Edits to a minibinder against a halobacterial cyclase

An aspartate at the end of a helix stood out at the site considered here, on a cyclase from Halobacteria. It lay in an acidic helical stretch, beside strands bearing leucine, valine and alanine side chains. The binder was a miniprotein of 67 residues, and each set of edits was applied to the best design so far. All structures and effects on binding were computed, and none was measured.

Target sequence: MVSWGCPIKPREASGLDPEAVHAKHEIEDYDTWERHHEDNADRRAAHGSLGSQAFRPADGEDTVIVLQEVADDRLDEALAYYDSDEFAETLEEAGVVSLAESAVLEKVHEGDA

Starting binder sequence: NILEELYIKFMRKMDILYRIFLRENGLDDDDDDDDENYRRFLSSSAARFARQNFRVKVRYYRRKLRQ

The two are predicted to dock like this:
């Protein structure tokens, strides 16, 4: 039994490519936020969004957690949009008070349960 | 005023994030590459998110002060 001594792992390719952007919003009013979030979906899609899911604390109404799936090859474009004054204006109109958390996420596991 | 407080907090956070960026990338902040390192930092997701949060808060409080 012989194991080879050649370099096995030259460079991690794109195994760290982000698949999502997470944002936790502090908001004034959920119904207002939802309406504007829906109204701005086309702008997010134009900058690489593949879709979003939004969650609220079951007993809280002033926070929304959004998971935004982003095309692997358009992350820089999405981040530039999320960094833009245009995007900040959409959040202002939606009644967002602050972005309490934001992160780029990599999907590392997907399970049936 | 609230806007000045937000700006001071933002600048402190950016300084902390920049120092973390330098450490995580094995970079030195006291020599020839300072301008390039800071420009690279500004493109990082951490710096972008901090600027986004600052813009959102400023827009919110400016709107409330006008009402």
């Amino acid at each position: 039994m012989v194991s080879w001594g050649c370099p096995i792992k030259p460079r991690e390719a794109s195994g760290l490519d982000p698949e999502a952007v997470h944002a936790k919003h502090e908001i004034e009013d959920y119904d207002t936020w939802e309406r504007h979030h829906e109204d701005n979906a086309d702008r997010r899609a134009a900058h690489g969004s593949l879709g979003s899911q939004a969650f609220r604390p079951a007993d809280g109404e002033d926070t929304v957690i959004v998971l935004q799936e982003v095309a692997d090859d358009r992350l820089d474009e999405a981040l530039a949009y999320y960094d833009s004054d245009e995007f900040a204006e959409t959040l202002e109109e939606a009644g967002v008070v602050s972005l309490a958390e934001s992160a780029v996420l990599e999907k590392v596991h997907e399970g049936d349960a | 005023n609230i806007l000045e407080e937000l700006y001071i907090k933002f600048m402190r956070k950016m300084d902390i994030l920049y120092r973390i960026f330098l450490r995580e990338n094995g970079l030195d902040d006291d020599d020839d590459d300072d301008d390039e390192n800071y420009r690279r930092f500004l493109s990082s997701s951490a710096a972008r998110f901090a600027r986004q949060n600052f813009r959102v808060k400023v827009r919110y409080y400016r709107r409330k002060l006008r009402q």

The starting design could not be placed on the target with confidence. The first edits, V56S and R59N in the binder's third helix, gave a design that ranked lower. They replaced a hydrophobic side chain and a positive one with small, neutral polar groups. Neither design had a reliable pose, so no contacts explained the loss, and the starting sequence was kept.

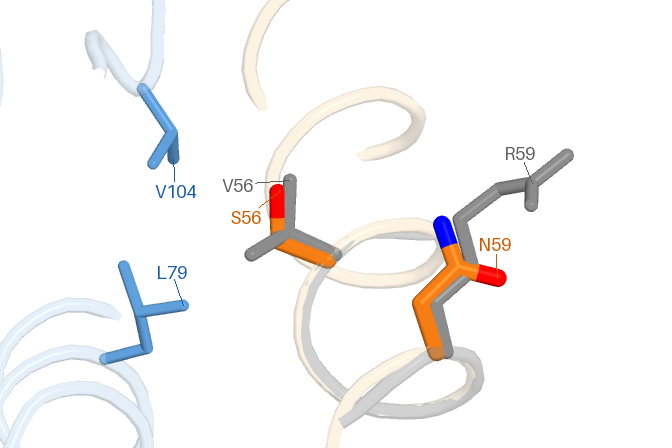
V56S and R59N near target Leu79 and Val104, with the old binder laid onto the new pose, old side chains in gray, new ones in orange and target residues in blue. Dashes in these pictures mark polar contacts in a single prediction; the text counts only contacts that most of the models share.

With R55A and R63Y, predicted affinity fell below that of the start. The third helix lost two arginines, which may have weakened its attraction to an acidic target, but the binder's placement remained uncertain. The edits were dropped.

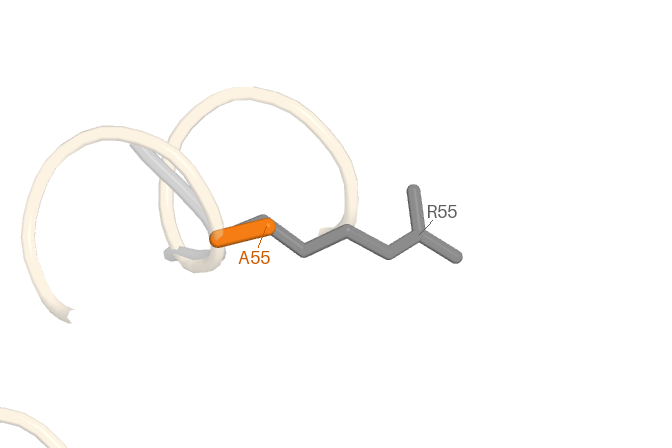
R55A, with the old binder laid onto the new pose and no target residue near enough to draw.

Q52N and K57R made a poorer predicted binder than the start. Both edits were conservative, shortening an amide side chain and exchanging one positive group for another. Again there was no dependable pose from which to read a cause, and neither was kept.

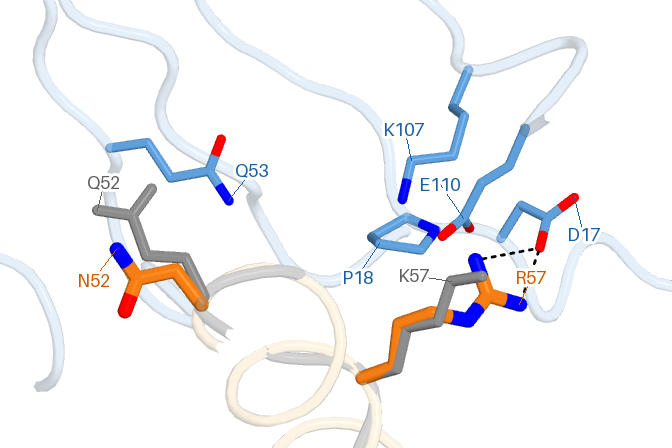
Q52N and K57R with target Asp17, Pro18, Gln53, Lys107 and Glu110, the old binder laid onto the new pose.

The design carrying R55D and R59S ranked lower than the start and was set aside. It removed two positive charges and added a negative one, plausibly a poor match for an acidic protein, although no settled interface was available to support that reading.

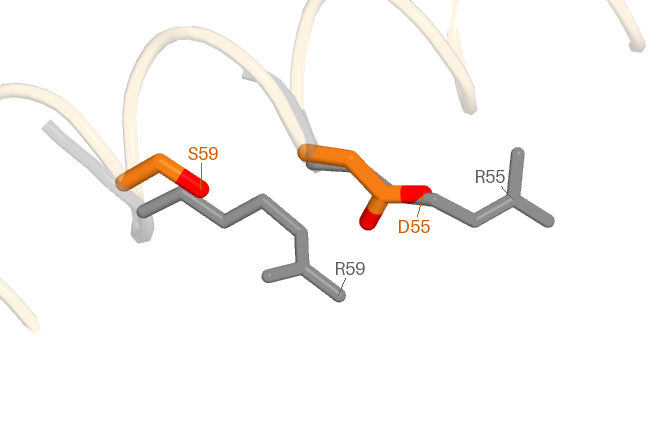
R55D and R59S, with the old binder laid onto the new pose and no target residue within drawing range.

S45P and N53D brought a large predicted gain over the start. The binder now adopted a well-defined pose, with its third helix against the target. Binder Pro45 rested on target Leu79 and Val104, a nonpolar patch suited to the proline ring, while binder Asp53 lay against target Leu99 and formed a hydrogen bond to its backbone. A carboxylate is a good acceptor for a backbone NH, so this bond may have helped fix the helix in place. The credit could not be divided from this design alone, and both edits were carried forward in the best design so far.

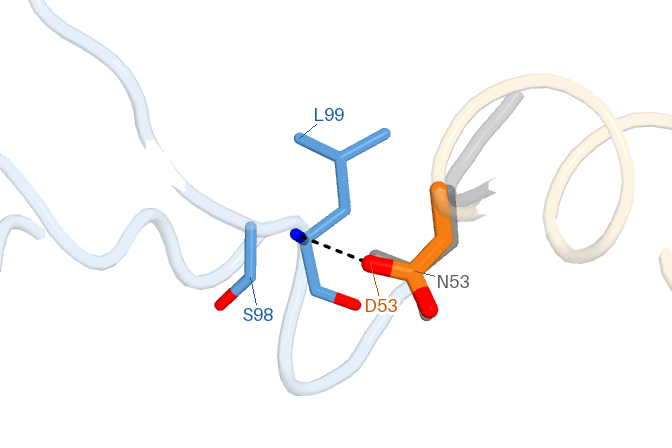
N53D beside target Ser98 and Leu99.

On this new background, R51A and R59Q made predicted affinity fall sharply. Binder Arg51 had formed a salt bridge with target Asp83, and binder Arg59 had lain along target Ala88, Glu89 and Glu92, pairing its charge with Glu92. Neither alanine nor glutamine can form such ion pairs, which may explain why the pose became uncertain. Both arginines were retained.

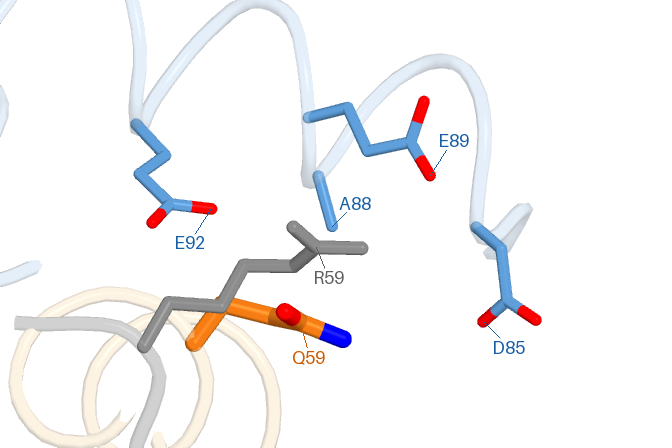
R59Q with target Asp85, Ala88, Glu89 and Glu92.

The design with P45Y and V56Y ranked far below the best design so far. Binder Tyr45 touched target Leu79 and Val104, as the proline had. Binder Val56 had sat against target Leu91, Val96 and Val97; Tyr56 kept these contacts, extended to Ala88, Glu92 and Leu99, and hydrogen bonded to the backbone of Leu91, Glu92 and Val96. Elsewhere, binder Tyr60 gained a hydrogen bond to target Glu28, but binder Arg48 lost its packing against target Leu79, Ala80 and Asp83. The bulky rings may have shifted the helix. Added contacts did not amount to a better design, and the edits were discarded.

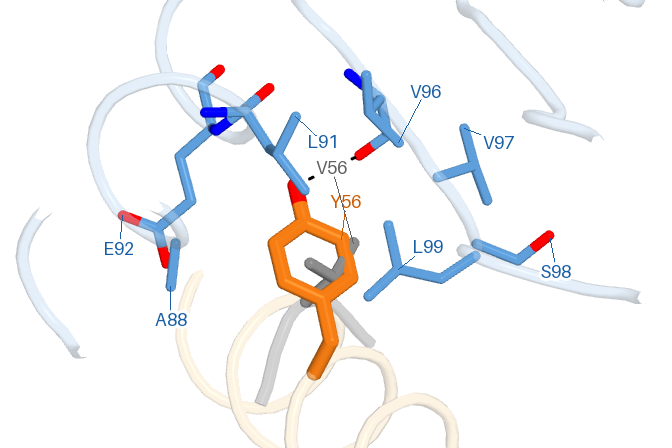
V56Y among target Ala88, Leu91, Glu92, Val96, Val97, Ser98 and Leu99.

R48K and R55Y produced a large predicted loss, and the binder could no longer be placed reliably. Binder Arg48 had covered target Leu79, Ala80 and Asp83 and formed a salt bridge with Asp83. Binder Arg55 had paired with target Asp83 and Asp85, hydrogen bonded to the Asp83 backbone and touched Ala88. Lysine keeps the charge but lacks arginine's broad hydrogen-bonding group, and tyrosine is neutral, so either edit could have disrupted this network. Neither was adopted.

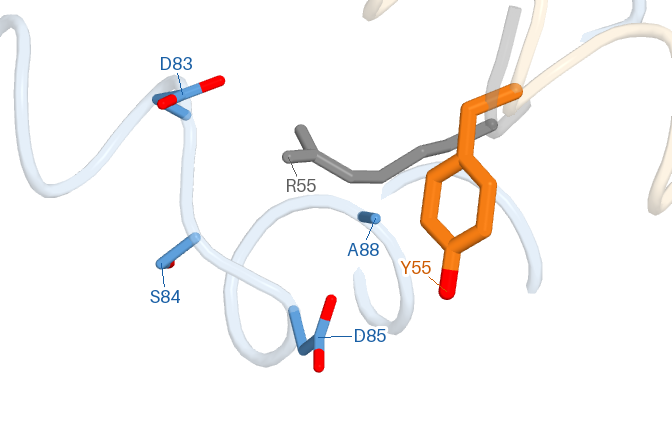
R55Y with target Asp83, Ser84, Asp85 and Ala88.

D53E and Y60I gave a much poorer predicted binder. Binder Glu53, one methylene longer than aspartate, lost the backbone hydrogen bond to target Leu99 and only grazed that residue, suggesting that the bond depended on side-chain length. Binder Ile60 kept the tyrosine's contact with target Val97 but not with Glu28. Binder Val56 also moved from target Val96 and Val97 to Ala88 and Leu99, and binder Lys57 came away from target Ser98. The best design so far was unchanged.

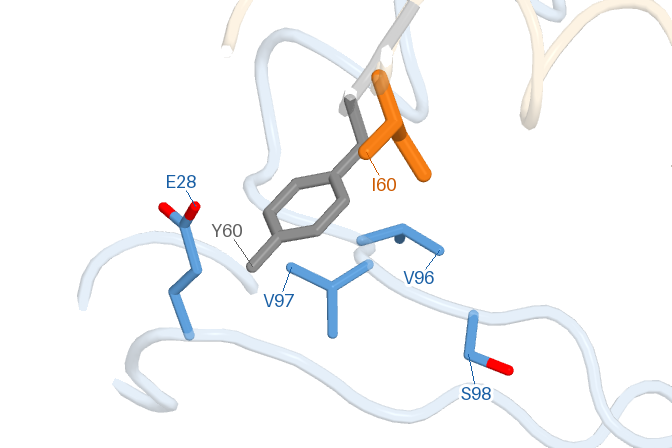
Y60I with target Glu28, Val96, Val97 and Ser98.

Predicted affinity fell steeply with P45E and R51K, which left no trustworthy pose and were not kept. The first edit put a charge where binder Pro45 had met the nonpolar target residues Leu79 and Val104. The second shortened a side chain that had formed a salt bridge with target Asp83. Either could have contributed.

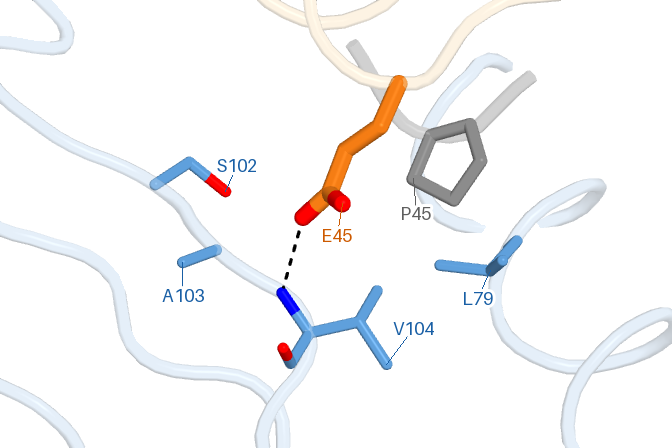
P45E with target Leu79, Ser102, Ala103 and Val104.

P45S and F54Y yielded a design that ranked lower than the best design so far. The restored serine made only faint contact with target Leu79 and Val104, while binder position 54 had no consistent target contact with either ring. Binder Val56 gained a contact with target Leu99. Reduced packing at position 45 was the likelier cause of the loss, though it was not isolated. A pose survived without the proline, hinting that binder Asp53 helped to establish it. Pro45 and Phe54 stayed in the binder.

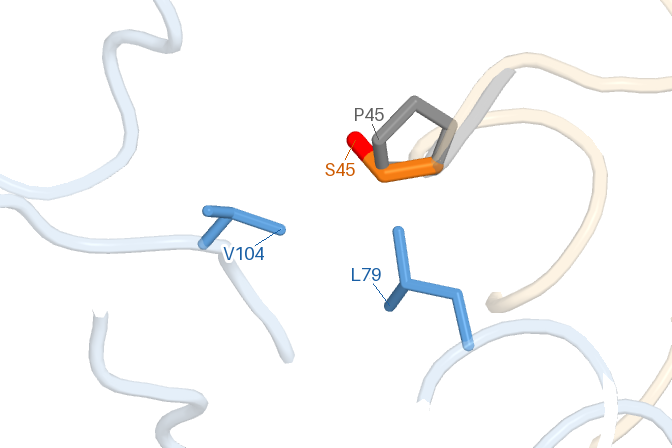
P45S beside target Leu79 and Val104.

R48S and R55A led to a large predicted loss and were rejected. Serine and alanine were too short, and lacked the charge, to replace the arginines' salt bridges around target Asp83 and Asp85, and the pose became undefined. Together with the earlier edits at these positions, this suggested that at least one of the two arginines was important.

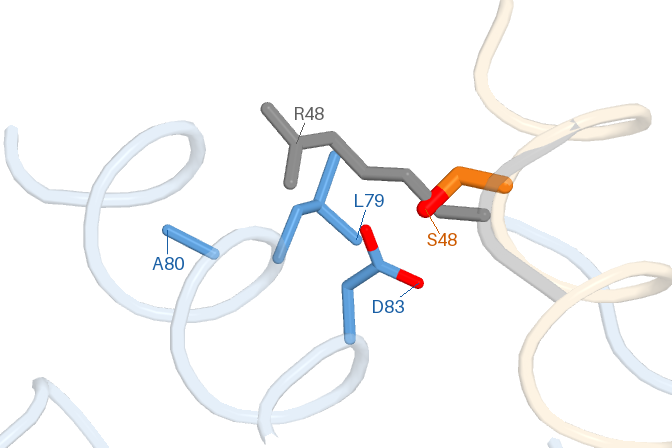
R48S with target Leu79, Ala80 and Asp83.

With Q52F and K57W, the design ranked far lower. Binder Gln52 had hydrogen bonded to the backbone of target Tyr82 and Ser84 while fitting among Asp83, Ala88 and Leu99, and binder Lys57 had leaned on target Ser98. Large aromatic groups may have crowded these positions, but the new complex was too uncertain to show it. The edits went no further.

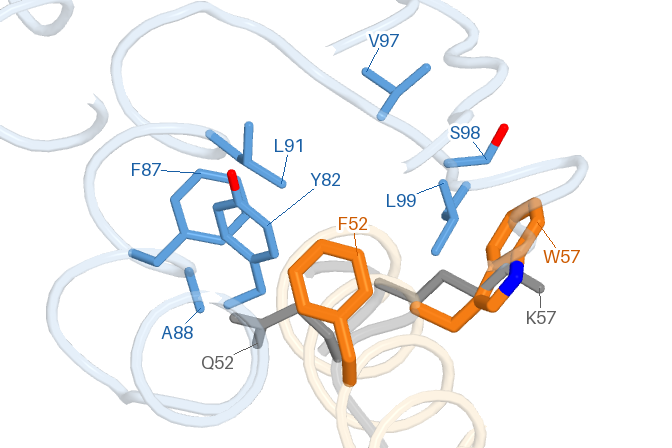
Q52F and K57W with target Tyr82, Phe87, Ala88, Leu91, Val97, Ser98 and Leu99.

Q52R and R55E made a far poorer predicted binder, also without a reliable placement. Binder Glu55 would have faced target Asp83 and Asp85, turning attraction into repulsion, and arginine may have been too long for the space binder Gln52 had occupied. Neither edit was carried forward.

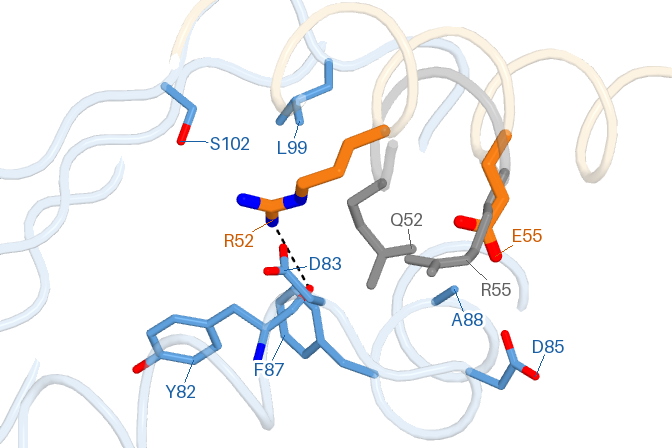
Q52R and R55E with target Tyr82, Asp83, Asp85, Phe87, Ala88, Leu99 and Ser102.

After F49R and R59Q, predicted affinity fell greatly and the binder had no clear position. Binder Phe49 had spanned target Val21, Leu79, Ser102, Ala103 and Val104, a mostly nonpolar surface better suited to an aromatic ring than to a charge. R59Q again removed the charge that had paired with target Glu92, so the loss could not be assigned to position 49 alone. Both edits were dropped.

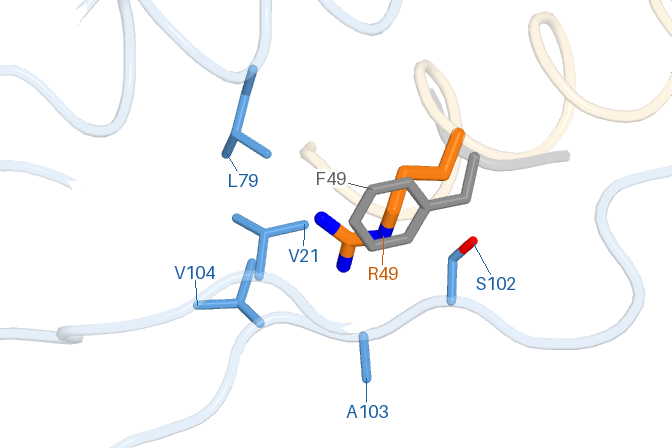
F49R with target Val21, Leu79, Ser102, Ala103 and Val104, the variant laid onto the earlier design's pose.

With Q52A and Y60R, predicted affinity rose. Binder Arg60 kept the tyrosine's contacts with target Glu28 and Val97 and added a salt bridge with Glu28, which binder Lys64 gave up. Binder Ala52 lost the glutamine's hydrogen bonds and only brushed target Tyr82 and Leu99. Nearby, binder Arg55 gained packing against target Asp83, binder Val56 exchanged target Val97 for Ala88 and Leu99, and binder Arg48 left target Ala80. The gain may have come from the new ion pair, from a small side chain letting the helix settle, or from both. This became the best design so far.

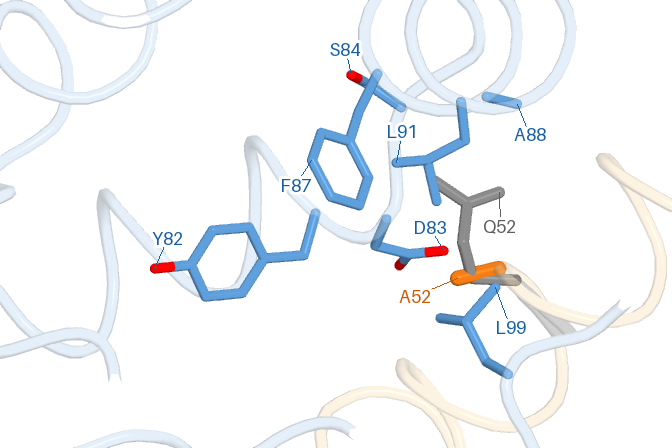
Q52A with target Tyr82, Asp83, Ser84, Phe87, Ala88, Leu91 and Leu99.

Applied to that design, F49Y and V56F caused a large predicted loss and left the pose unresolved. Binder Tyr49 added a hydroxyl to the ring that had covered the nonpolar surface around target Val21 and Val104. Binder Phe56 added bulk where valine had fitted among target Ala88, Leu91, Val96 and Leu99. Crowding would agree with the earlier V56Y design, although a buried hydroxyl could also have been costly. The edits were not kept.

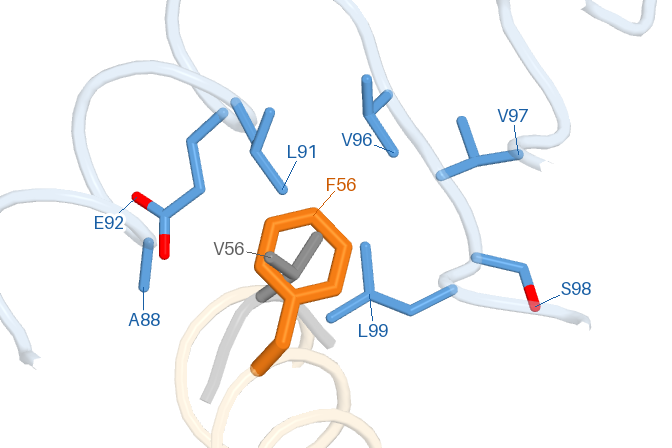
V56F among target Ala88, Leu91, Glu92, Val96, Val97, Ser98 and Leu99.

The best design overall carried S45P, Q52A, N53D and Y60R. It ranked far higher than the start, and its interface was predicted with confidence.

Final binder sequence: NILEELYIKFMRKMDILYRIFLRENGLDDDDDDDDENYRRFLSSPAARFARADFRVKVRRYRRKLRQ

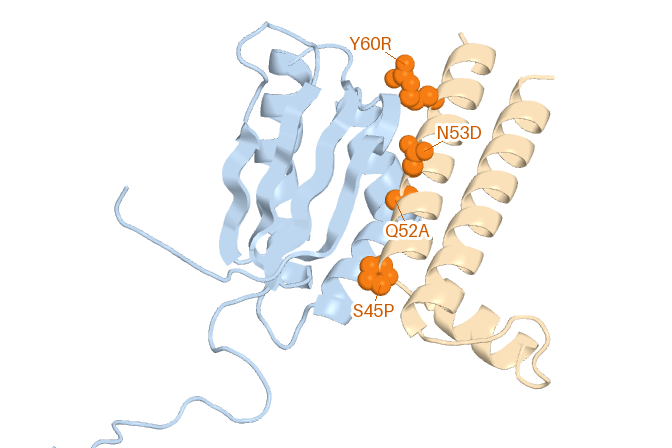
The final complex, with the target in pale blue, the binder in pale orange and side chains that differ from the start as orange spheres.

The predictions favored a helix that offered arginines to the target's acidic residues and nonpolar side chains to the patches beside them. Binder Arg48, Arg51 and Arg55 converged on target Asp83, with Arg55 also reaching Asp85. Farther along, binder Arg60 paired with target Glu28 and binder Arg63 with target Glu92, while binder Arg59 lay along target Ala88, Glu89 and Glu92. Nonpolar packing came from binder Pro45 and Phe49 over target Leu79 and Val104, and from the compact binder Val56 near target Leu91 and Val96. A short acceptor at binder position 53, aspartate, suited the backbone of target Leu99, and alanine sufficed at position 52.

The predictions disfavored designs that replaced the binder's arginines at 48, 51, 55 or 59, put large side chains at 52 or 56, lengthened Asp53, or made position 45 or 49 more polar. Because every design changed two residues at once, these preferences were inferred from paired edits and their modelled contacts.